# Mutational analysis of a minibinder against an iron chaperone from Bacilli

A tyrosine carried on a loop is the landmark of the binding site on this target, an iron chaperone from Bacilli. The 86-residue minibinder studied here surrounds it with side chains from two helices. Every structure and every effect on binding described below is inferred by computation, and none has been observed experimentally.

Target sequence: MDNKLEFTTIEEYITQAPAETKAVLQKIRETIQAAVPEATEKISYQMPTFYFEGNLVHFAVAKNHYGFYPAPSGITAVEAKLGKYKYSKGAVQFPINEEVPYDLIREMTLFRLAENKQKAAEKLAKKKKK

Starting binder sequence: MRERAEEFLRRLRERLRGAEGLDEEALDAIVRQAVRELRERRGEREVSPEIAFYARQYISMIILSLKMGSPEAEEYFRRLVELLSQ

This is the structural model for those sequences.
Amino acid sequence: MDNKLEFTTIEEYITQAPAETKAVLQKIRETIQAAVPEATEKISYQMPTFYFEGNLVHFAVAKNHYGFYPAPSGITAVEAKLGKYKYSKGAVQFPINEEVPYDLIREMTLFRLAENKQKAAEKLAKKKKK
Amino acid sequence: MRERAEEFLRRLRERLRGAEGLDEEALDAIVRQAVRELRERRGEREVSPEIAFYARQYISMIILSLKMGSPEAEEYFRRLVELLSQ
Repeated sequence: MDNKLEFTTIEEYITQAPAETKAVLQKIRETIQAAVPEATEKISYQMPTFYFEGNLVHFAVAKNHYGFYPAPSGITAVEAKLGKYKYSKGAVQFPINEEVPYDLIREMTLFRLAENKQKAAEKLAKKKKK
Repeated sequence: MRERAEEFLRRLRERLRGAEGLDEEALDAIVRQAVRELRERRGEREVSPEIAFYARQYISMIILSLKMGSPEAEEYFRRLVELLSQ
């Protein structure tokens, strides 16, 4: 019964976000939607989340940056391209006062989709093993 | 205000002991509980929507950092204390 305390959709999240961040949050959401049209939107950890055979990516905004969370493997896949950004295991920060690298978000998201598809295919193959 | 923020964070740290061993459902429940406690401590009238929004974001970021074993959690704890001490 705590609707006002919890986000239940990405739309609700963006609606409650500070006004100056809404356009960028919507563009991040749309970038991911276009990359993975088969993915489902949800909320996990009270963060915007895209899902296909498991969580793909999360994103959020803090006072000083947008956070993007493509899991450790998503970071590793593009690490050579992250030079100026602050990043760690499973997370990268995009400064609030700079243009967000939407092409990089797309690249990490596509990597995660392929990985989840492969893991799902491996699970199916194991179930058919005799 | 700082004392109350630090007590809140001490309790949050206690709930997150062993977070790497918890599944998503358990961690998600901890996030939701922490958000409820944050609201109850500050009352319904006292904080701007912007401060409330960012405080919730730092809680989520702390938990995800701890789940991944990433070093950012301590920075986010500090930022959350600063935010709640205003």

That tyrosine is the target's Tyr45, and the binder's helix 2 runs past it and past target Leu5 and Glu6. Helix 3 extends from a patch around target Phe7, Tyr13 and Pro18, across the strands bearing Ala60, Ala62 and Tyr69. The following loop and helix 4 meet target Ser88 to Gln93. All mutations are in the binder, and each candidate is compared with the parent sequence, the best design so far.

1. R39K+F53L+Q57M is predicted to impair binding. In helix 3, Phe53 lies against target Phe7, Tyr13, Gln16, Ala17, Pro18 and Val61, whereas leucine reaches only Ala17 and Pro18. Met57 still touches target Tyr13 but loses the glutamine's hydrogen bond to it. Lys39 keeps its contact with target Leu5, so the helix 3 changes are the likelier cause.

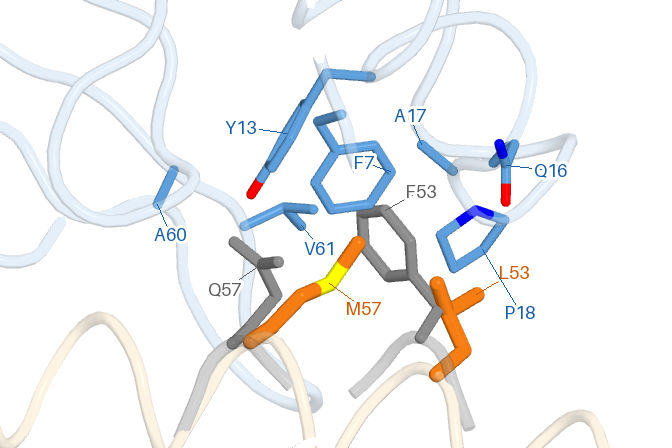
F53L and Q57M near target Phe7, Tyr13 and Pro18, with old side chains in gray, new ones in orange and target residues in blue. The close-ups each come from a single predicted structure, whose polar contacts are dashed; the text follows the consensus of the predictions, so the two can differ.

2. With M68T+S70Q, the modelled interface deteriorates. Met68, at the end of helix 3, rests against target Tyr69 and Gly90, and the shorter threonine finds no lasting partner. In the loop, Gln70 retains the serine's hydrogen bond to the backbone of target Lys89 and adds one to Gly90, apparently without compensating.

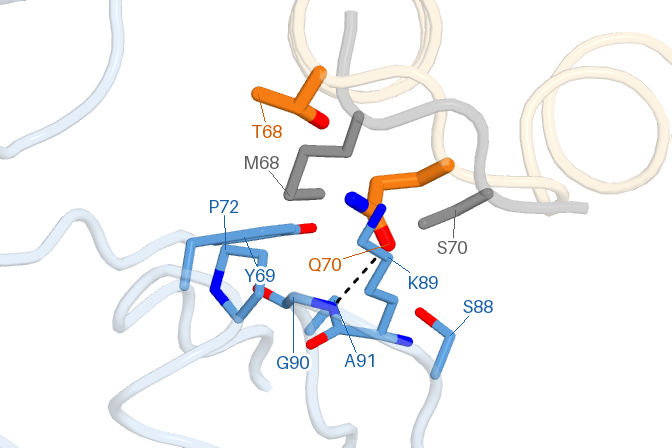
S70Q and M68T beside target Tyr69, Lys89 and Gly90.

3. F53S+R56I is predicted to diminish binding sharply. Serine vacates the patch that Phe53 covers. Isoleucine cannot reproduce the hydrogen bonds from Arg56 to target Gln16 and the backbone of Lys4 and Leu5, and it also leaves Phe7. Neighbouring anchors are thus removed together, and their shares of the loss cannot be separated.

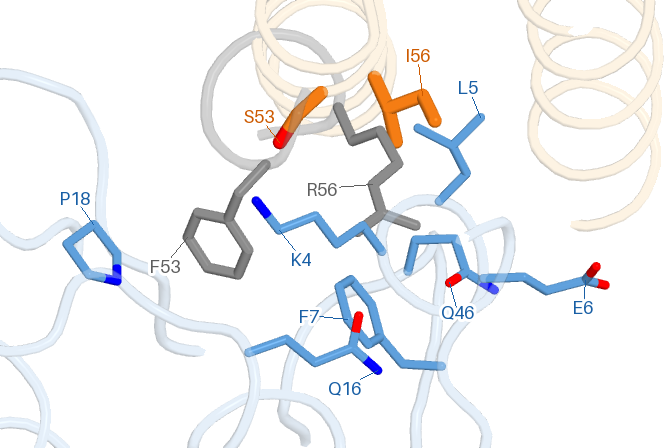
F53S and R56I with target Leu5, Phe7, Gln16 and Pro18.

4. Predicted binding is reduced by Y54F+K67Y. Phe54 preserves the tyrosine's contacts with target Pro18, Ala62 and Lys63. Tyr67, however, gives up the contact that Lys67 makes with target Tyr45. The binder's Met61 and Leu64 also lose target Ala60 and His58, respectively, which suggests that helix 3 sits less snugly.

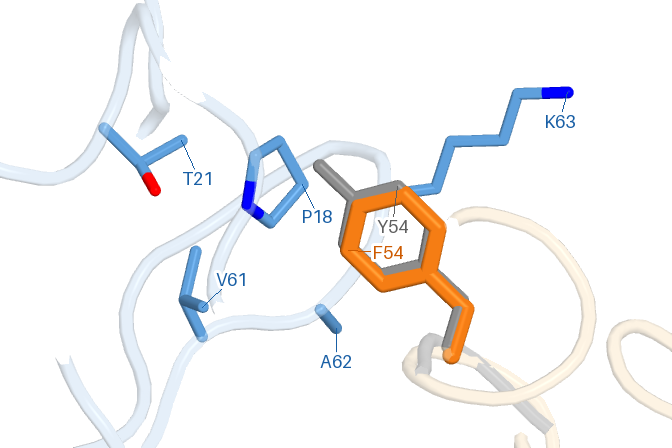
Y54F next to target Pro18, Ala62 and Lys63.

5. The modelled interaction gets much weaker with R32G+F53V. Glycine removes the salt bridge from helix 2 to target Glu6 and, as a poor helix former, may loosen the helix itself. Val53 retains only target Pro18, suggesting that a small hydrophobic side chain cannot replace the broad aromatic ring.

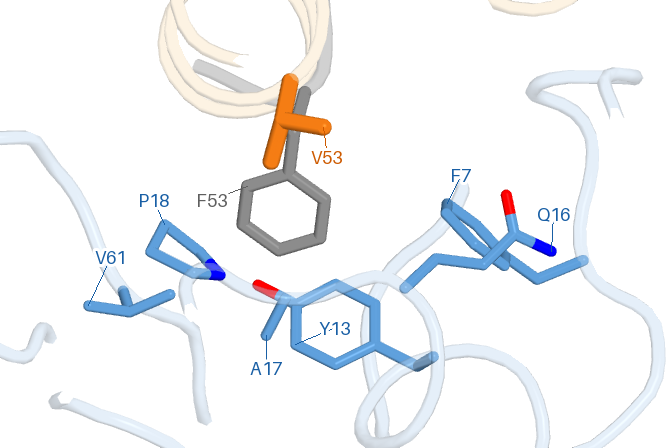
F53V among target Phe7, Tyr13, Pro18 and Val61.

6. R32V+M68F leaves predicted binding essentially unchanged. Val32 exchanges the salt bridge for nonpolar contact with target Leu5, Glu6 and Gln46. Phe68 keeps the methionine's partners, target Tyr69 and Gly90, and extends to Ala71 and Pro72. Either both mutations are tolerated or their effects cancel, and neither is carried forward.

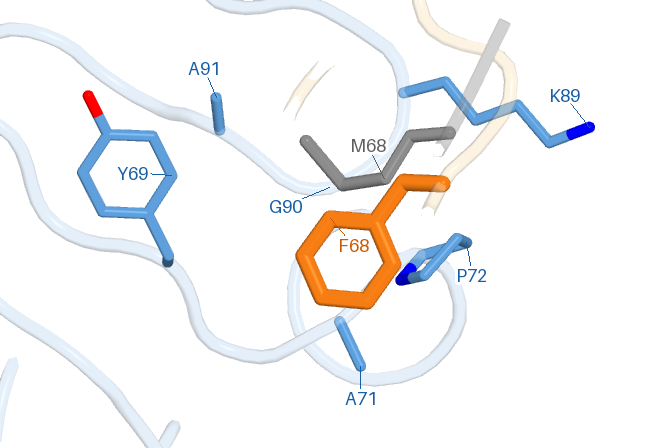
M68F alongside target Tyr69, Ala71, Pro72 and Gly90.

7. For Y58E+M61E+S70P, predicted binding is reduced. Tyr58 and Met61 cover target Ala62, and the methionine also covers Ala60. Glu58 only grazes this surface, while Glu61 turns away to hydrogen-bond with target Tyr69. The small nonpolar alanines probably offer little to a carboxylate. Pro70 also forfeits the loop's hydrogen bond to target Lys89.

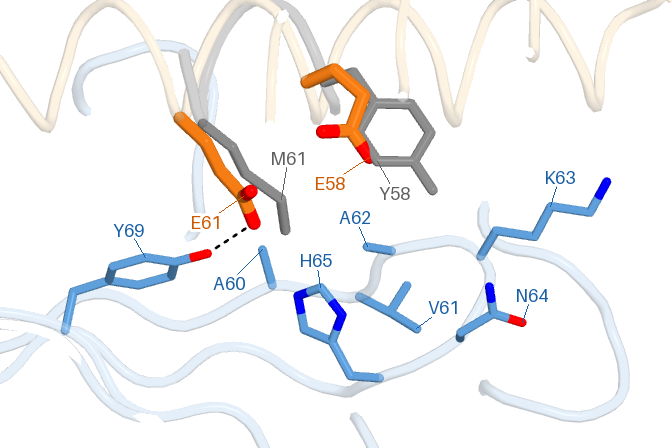
M61E and Y58E near target Ala60, Ala62 and Tyr69.

8. Y58R+M61K makes the modelled interface deteriorate severely. Arg58 has no persistent partner, and Lys61 leaves the alanines to touch target Tyr69 and hydrogen-bond with target His65. Since candidate 7 placed the opposite charge here, the shared problem is probably the loss of hydrophobic cover.

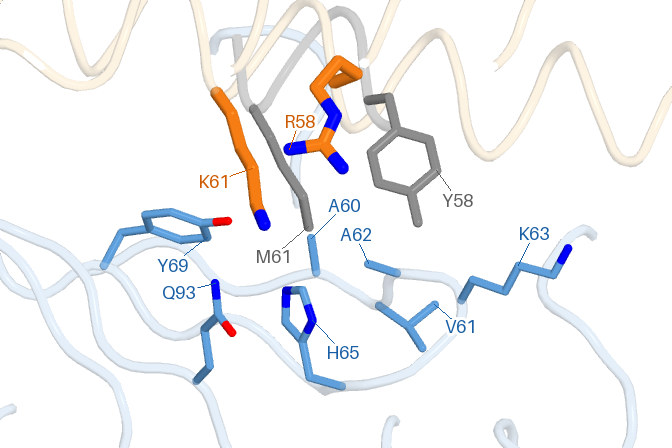
M61K and Y58R with target Ala60, Ala62, His65 and Tyr69.

9. K67W+S70T+Y76W is predicted to impair binding greatly. Trp67 loses target Tyr45, and Thr70 loses the backbone of target Lys89. In helix 4, Tyr76 touches target His65 and hydrogen-bonds to Gln93, whereas tryptophan, which has no hydroxyl, meets Ala62 instead. Any of these changes could contribute.

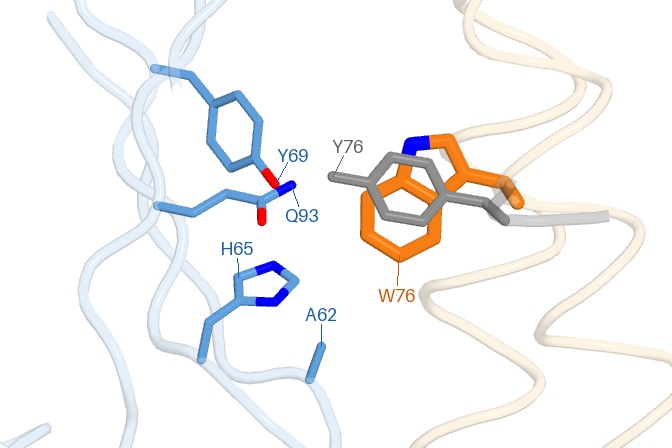
Y76W beside target Ala62, His65 and Gln93.

10. Predicted binding is about the same with R32K+Y54L. Lysine conserves the positive charge and the salt bridge to target Glu6. Leu54 lets go of target Pro18 but stays against Ala62 and Lys63, so an aromatic ring seems optional here. The parent sequence is retained.

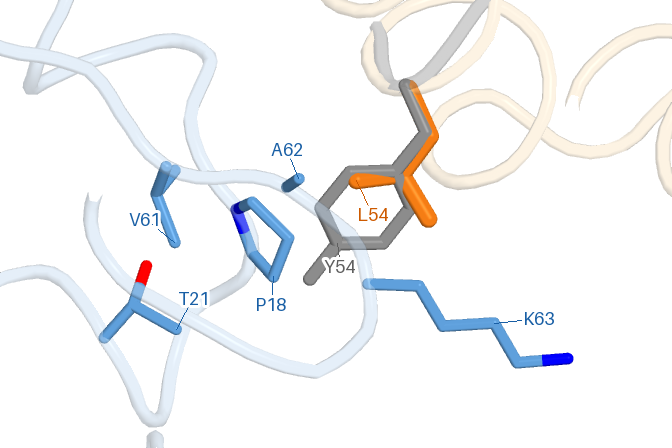
Y54L near target Pro18, Ala62 and Lys63.

11. With R39L+F53D+L64I, the modelled interaction gets far weaker. Ile64 maintains the leucine's contacts with target Tyr45, Met47, His58 and Tyr69, and Leu39 shifts from target Leu5 to Met1. The most plausible cause is Asp53, a short, charged residue that abandons the largely hydrophobic patch held by phenylalanine.

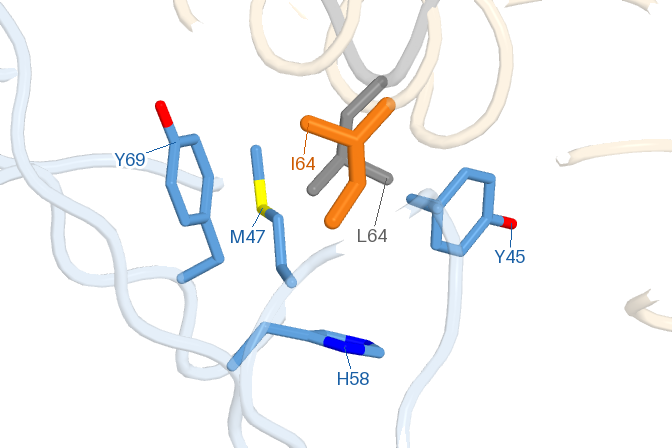
L64I among target Tyr45, Met47, His58 and Tyr69.

12. Q57W+M61W is predicted to diminish binding markedly. Trp57 loses the hydrogen bond to target Tyr13 and occupies Ala60, Val61 and Ala62, while Trp61 moves off the alanines to target Tyr69 and Ala91. The binder's Tyr58 and Leu64 also lose contacts, as though the large rings crowd the centre of the interface.

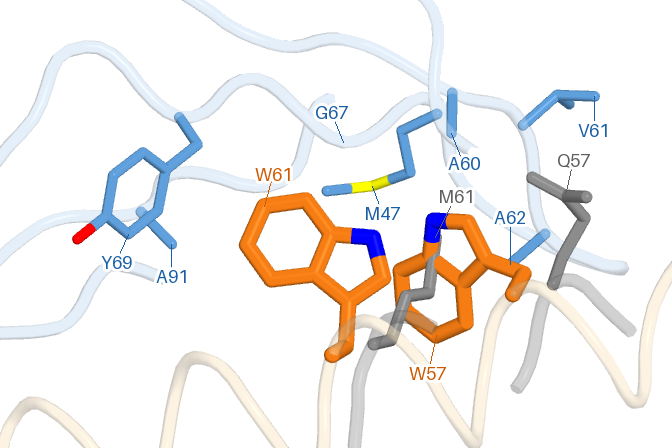
Q57W and M61W over target Ala60, Val61, Ala62 and Tyr69.

13. V31I+E50W has no appreciable effect on predicted binding. Ile31 touches target Tyr45 and Gln46, just as valine does. Trp50, early in helix 3, removes a negative charge near target Glu20 and adds Ala17 to the existing Pro18 contact. These seemingly favorable changes bring no net gain, and the parent sequence stays.

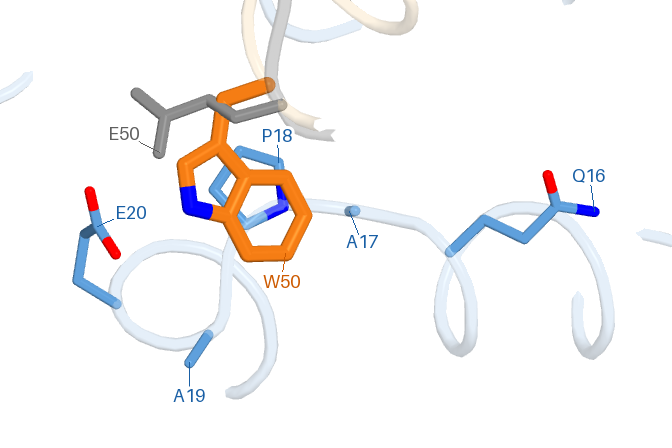
E50W next to target Ala17, Pro18 and Glu20.

14. E50R+S70D is predicted to boost binding. Arg50 replaces the like-charge approach to target Glu20 with a salt bridge. Asp70 trades the serine's hydrogen bond to target Lys89 for bonds to Ser88 and the Gly90 backbone, while resting against Lys89. A short carboxylate plausibly suits this lysine-bearing loop, although either mutation could account for the gain. This candidate becomes the parent sequence.

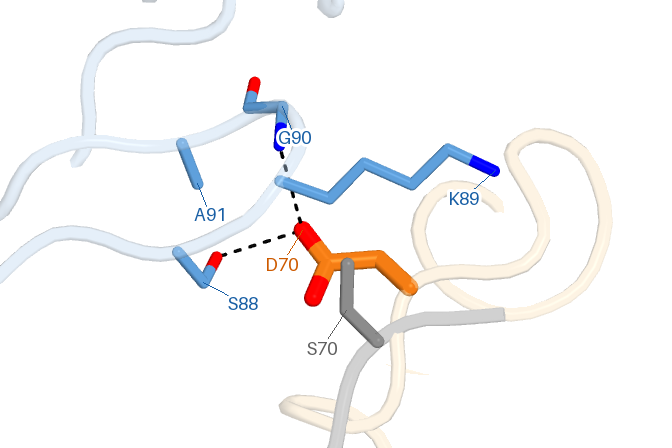
S70D at the target loop containing Ser88, Lys89 and Gly90.

15. The modelled interface deteriorates with R50Q+I63L+E72R. Gln50 exchanges the salt bridge for contact with target Pro18, and Leu63 loses a marginal contact with target Tyr45. In helix 4, Glu72 hydrogen-bonds to target Ser88, whereas arginine bonds to the Tyr87 backbone and brings its positive charge close to Lys86. That repulsion may contribute, as may the loss of the bond from Asp70 to target Gly90.

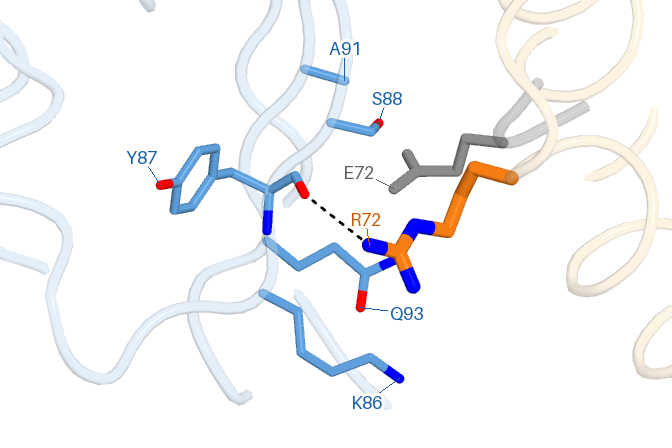
E72R near target Lys86, Tyr87 and Ser88.

16. Predicted binding is strongly reduced by M68N+D70K. In this parent sequence, Met68 touches target Gly90 and hydrogen-bonds through its own backbone to Lys89, but asparagine only brushes the loop. Lys70 remains against target Ser88 and Lys89 without the aspartate's hydrogen bonds, and its charge is probably unwelcome beside another lysine.

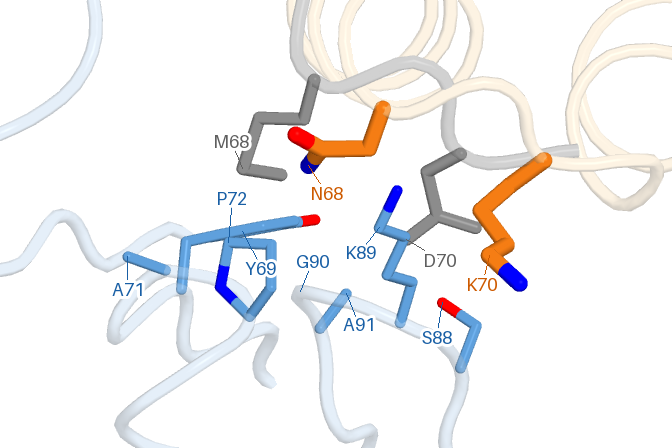
D70K and M68N with target Ser88, Lys89 and Gly90.

17. Y58R+R79H is predicted to impair binding substantially. Arg58 loses most of the tyrosine's contact with target Ala62, along with a hydrogen bond to the Lys63 backbone. His79, in helix 4, removes a positive charge near target Lys86 but also the arginine's hydrogen bond to His65. The echo of candidate 8 casts suspicion on Y58R, though it is never tested alone.

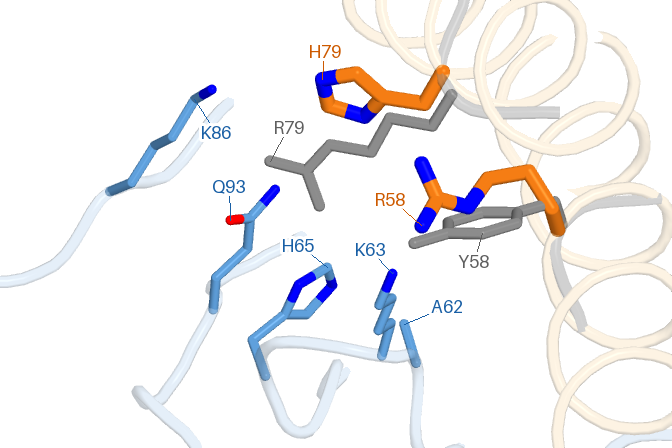
Y58R and R79H near target Ala62, Lys63, His65 and Lys86.

18. With R50D+M68Q+G69Q, the modelled interaction gets stronger. Asp50 touches target Pro18 but gives up the salt bridge and restores a like charge near Glu20. Gln68 keeps the backbone hydrogen bond to target Lys89 while losing Gly90, and Gln69, like the glycine, only skims Lys89. The binder's Tyr54 and Asp70 gain contact with target Val61 and Ser88, respectively, but the contacts do not clearly explain the improvement. All three mutations are kept.

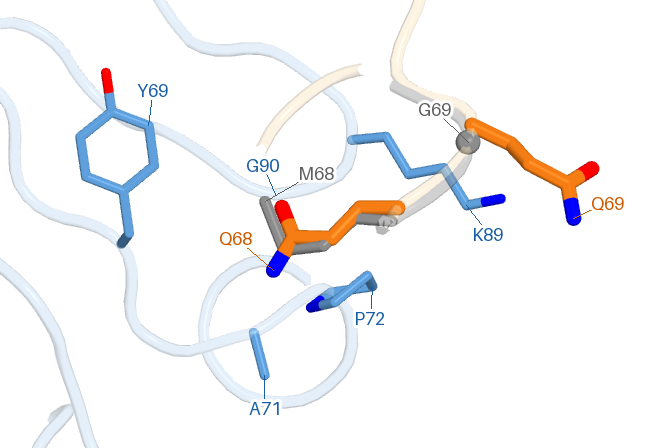
M68Q and G69Q beside target Tyr69, Lys89 and Gly90.

Candidate 18 is the best design overall. It differs from the start by E50D+M68Q+G69Q+S70D, and its predicted binding is improved, with an interface that is modelled confidently.

Final binder sequence: MRERAEEFLRRLRERLRGAEGLDEEALDAIVRQAVRELRERRGEREVSPDIAFYARQYISMIILSLKQQDPEAEEYFRRLVELLSQ

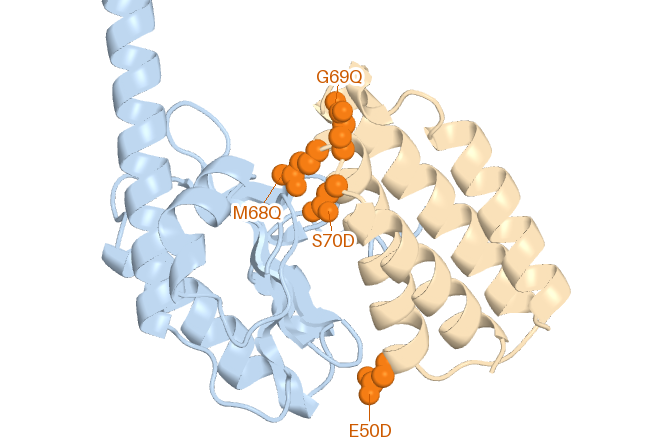
The final complex, with the target in pale blue, the binder in pale orange and side chains that differ from the start as orange spheres.

For this target, the predictions favor a binder built around helix 3. Phe53 covers the patch between target Phe7 and Pro18, with Arg56 and Gln57 supplying hydrogen bonds beside it. Tyr58 and Met61 give hydrophobic cover to the alanine surface, and Leu64 fits among target Tyr45, Met47, His58 and Tyr69. Glu24, Leu27, Asp28 and Ser60 also engage Tyr45 but are never varied, so their importance is untested.

At the target's Ser88 to Gly90 loop, the favored arrangement is a short acidic residue at binder position 70, supported by Glu72, Tyr76 and Arg79 in helix 4. Positions 31, 32, 50 and 54 appear more permissive, and the salt bridge to target Glu20 is dispensable. Position 68 accommodates methionine, phenylalanine or glutamine, while candidates with the shorter threonine or asparagine fare worse.

The predictions argue against smaller residues at 53, charges at 58 and 61, paired tryptophans at 57 and 61, aromatic rings at 67, and positive charges at 70 or 72. Because every candidate combines mutations, these preferences remain inferences from recurring patterns and modelled contacts.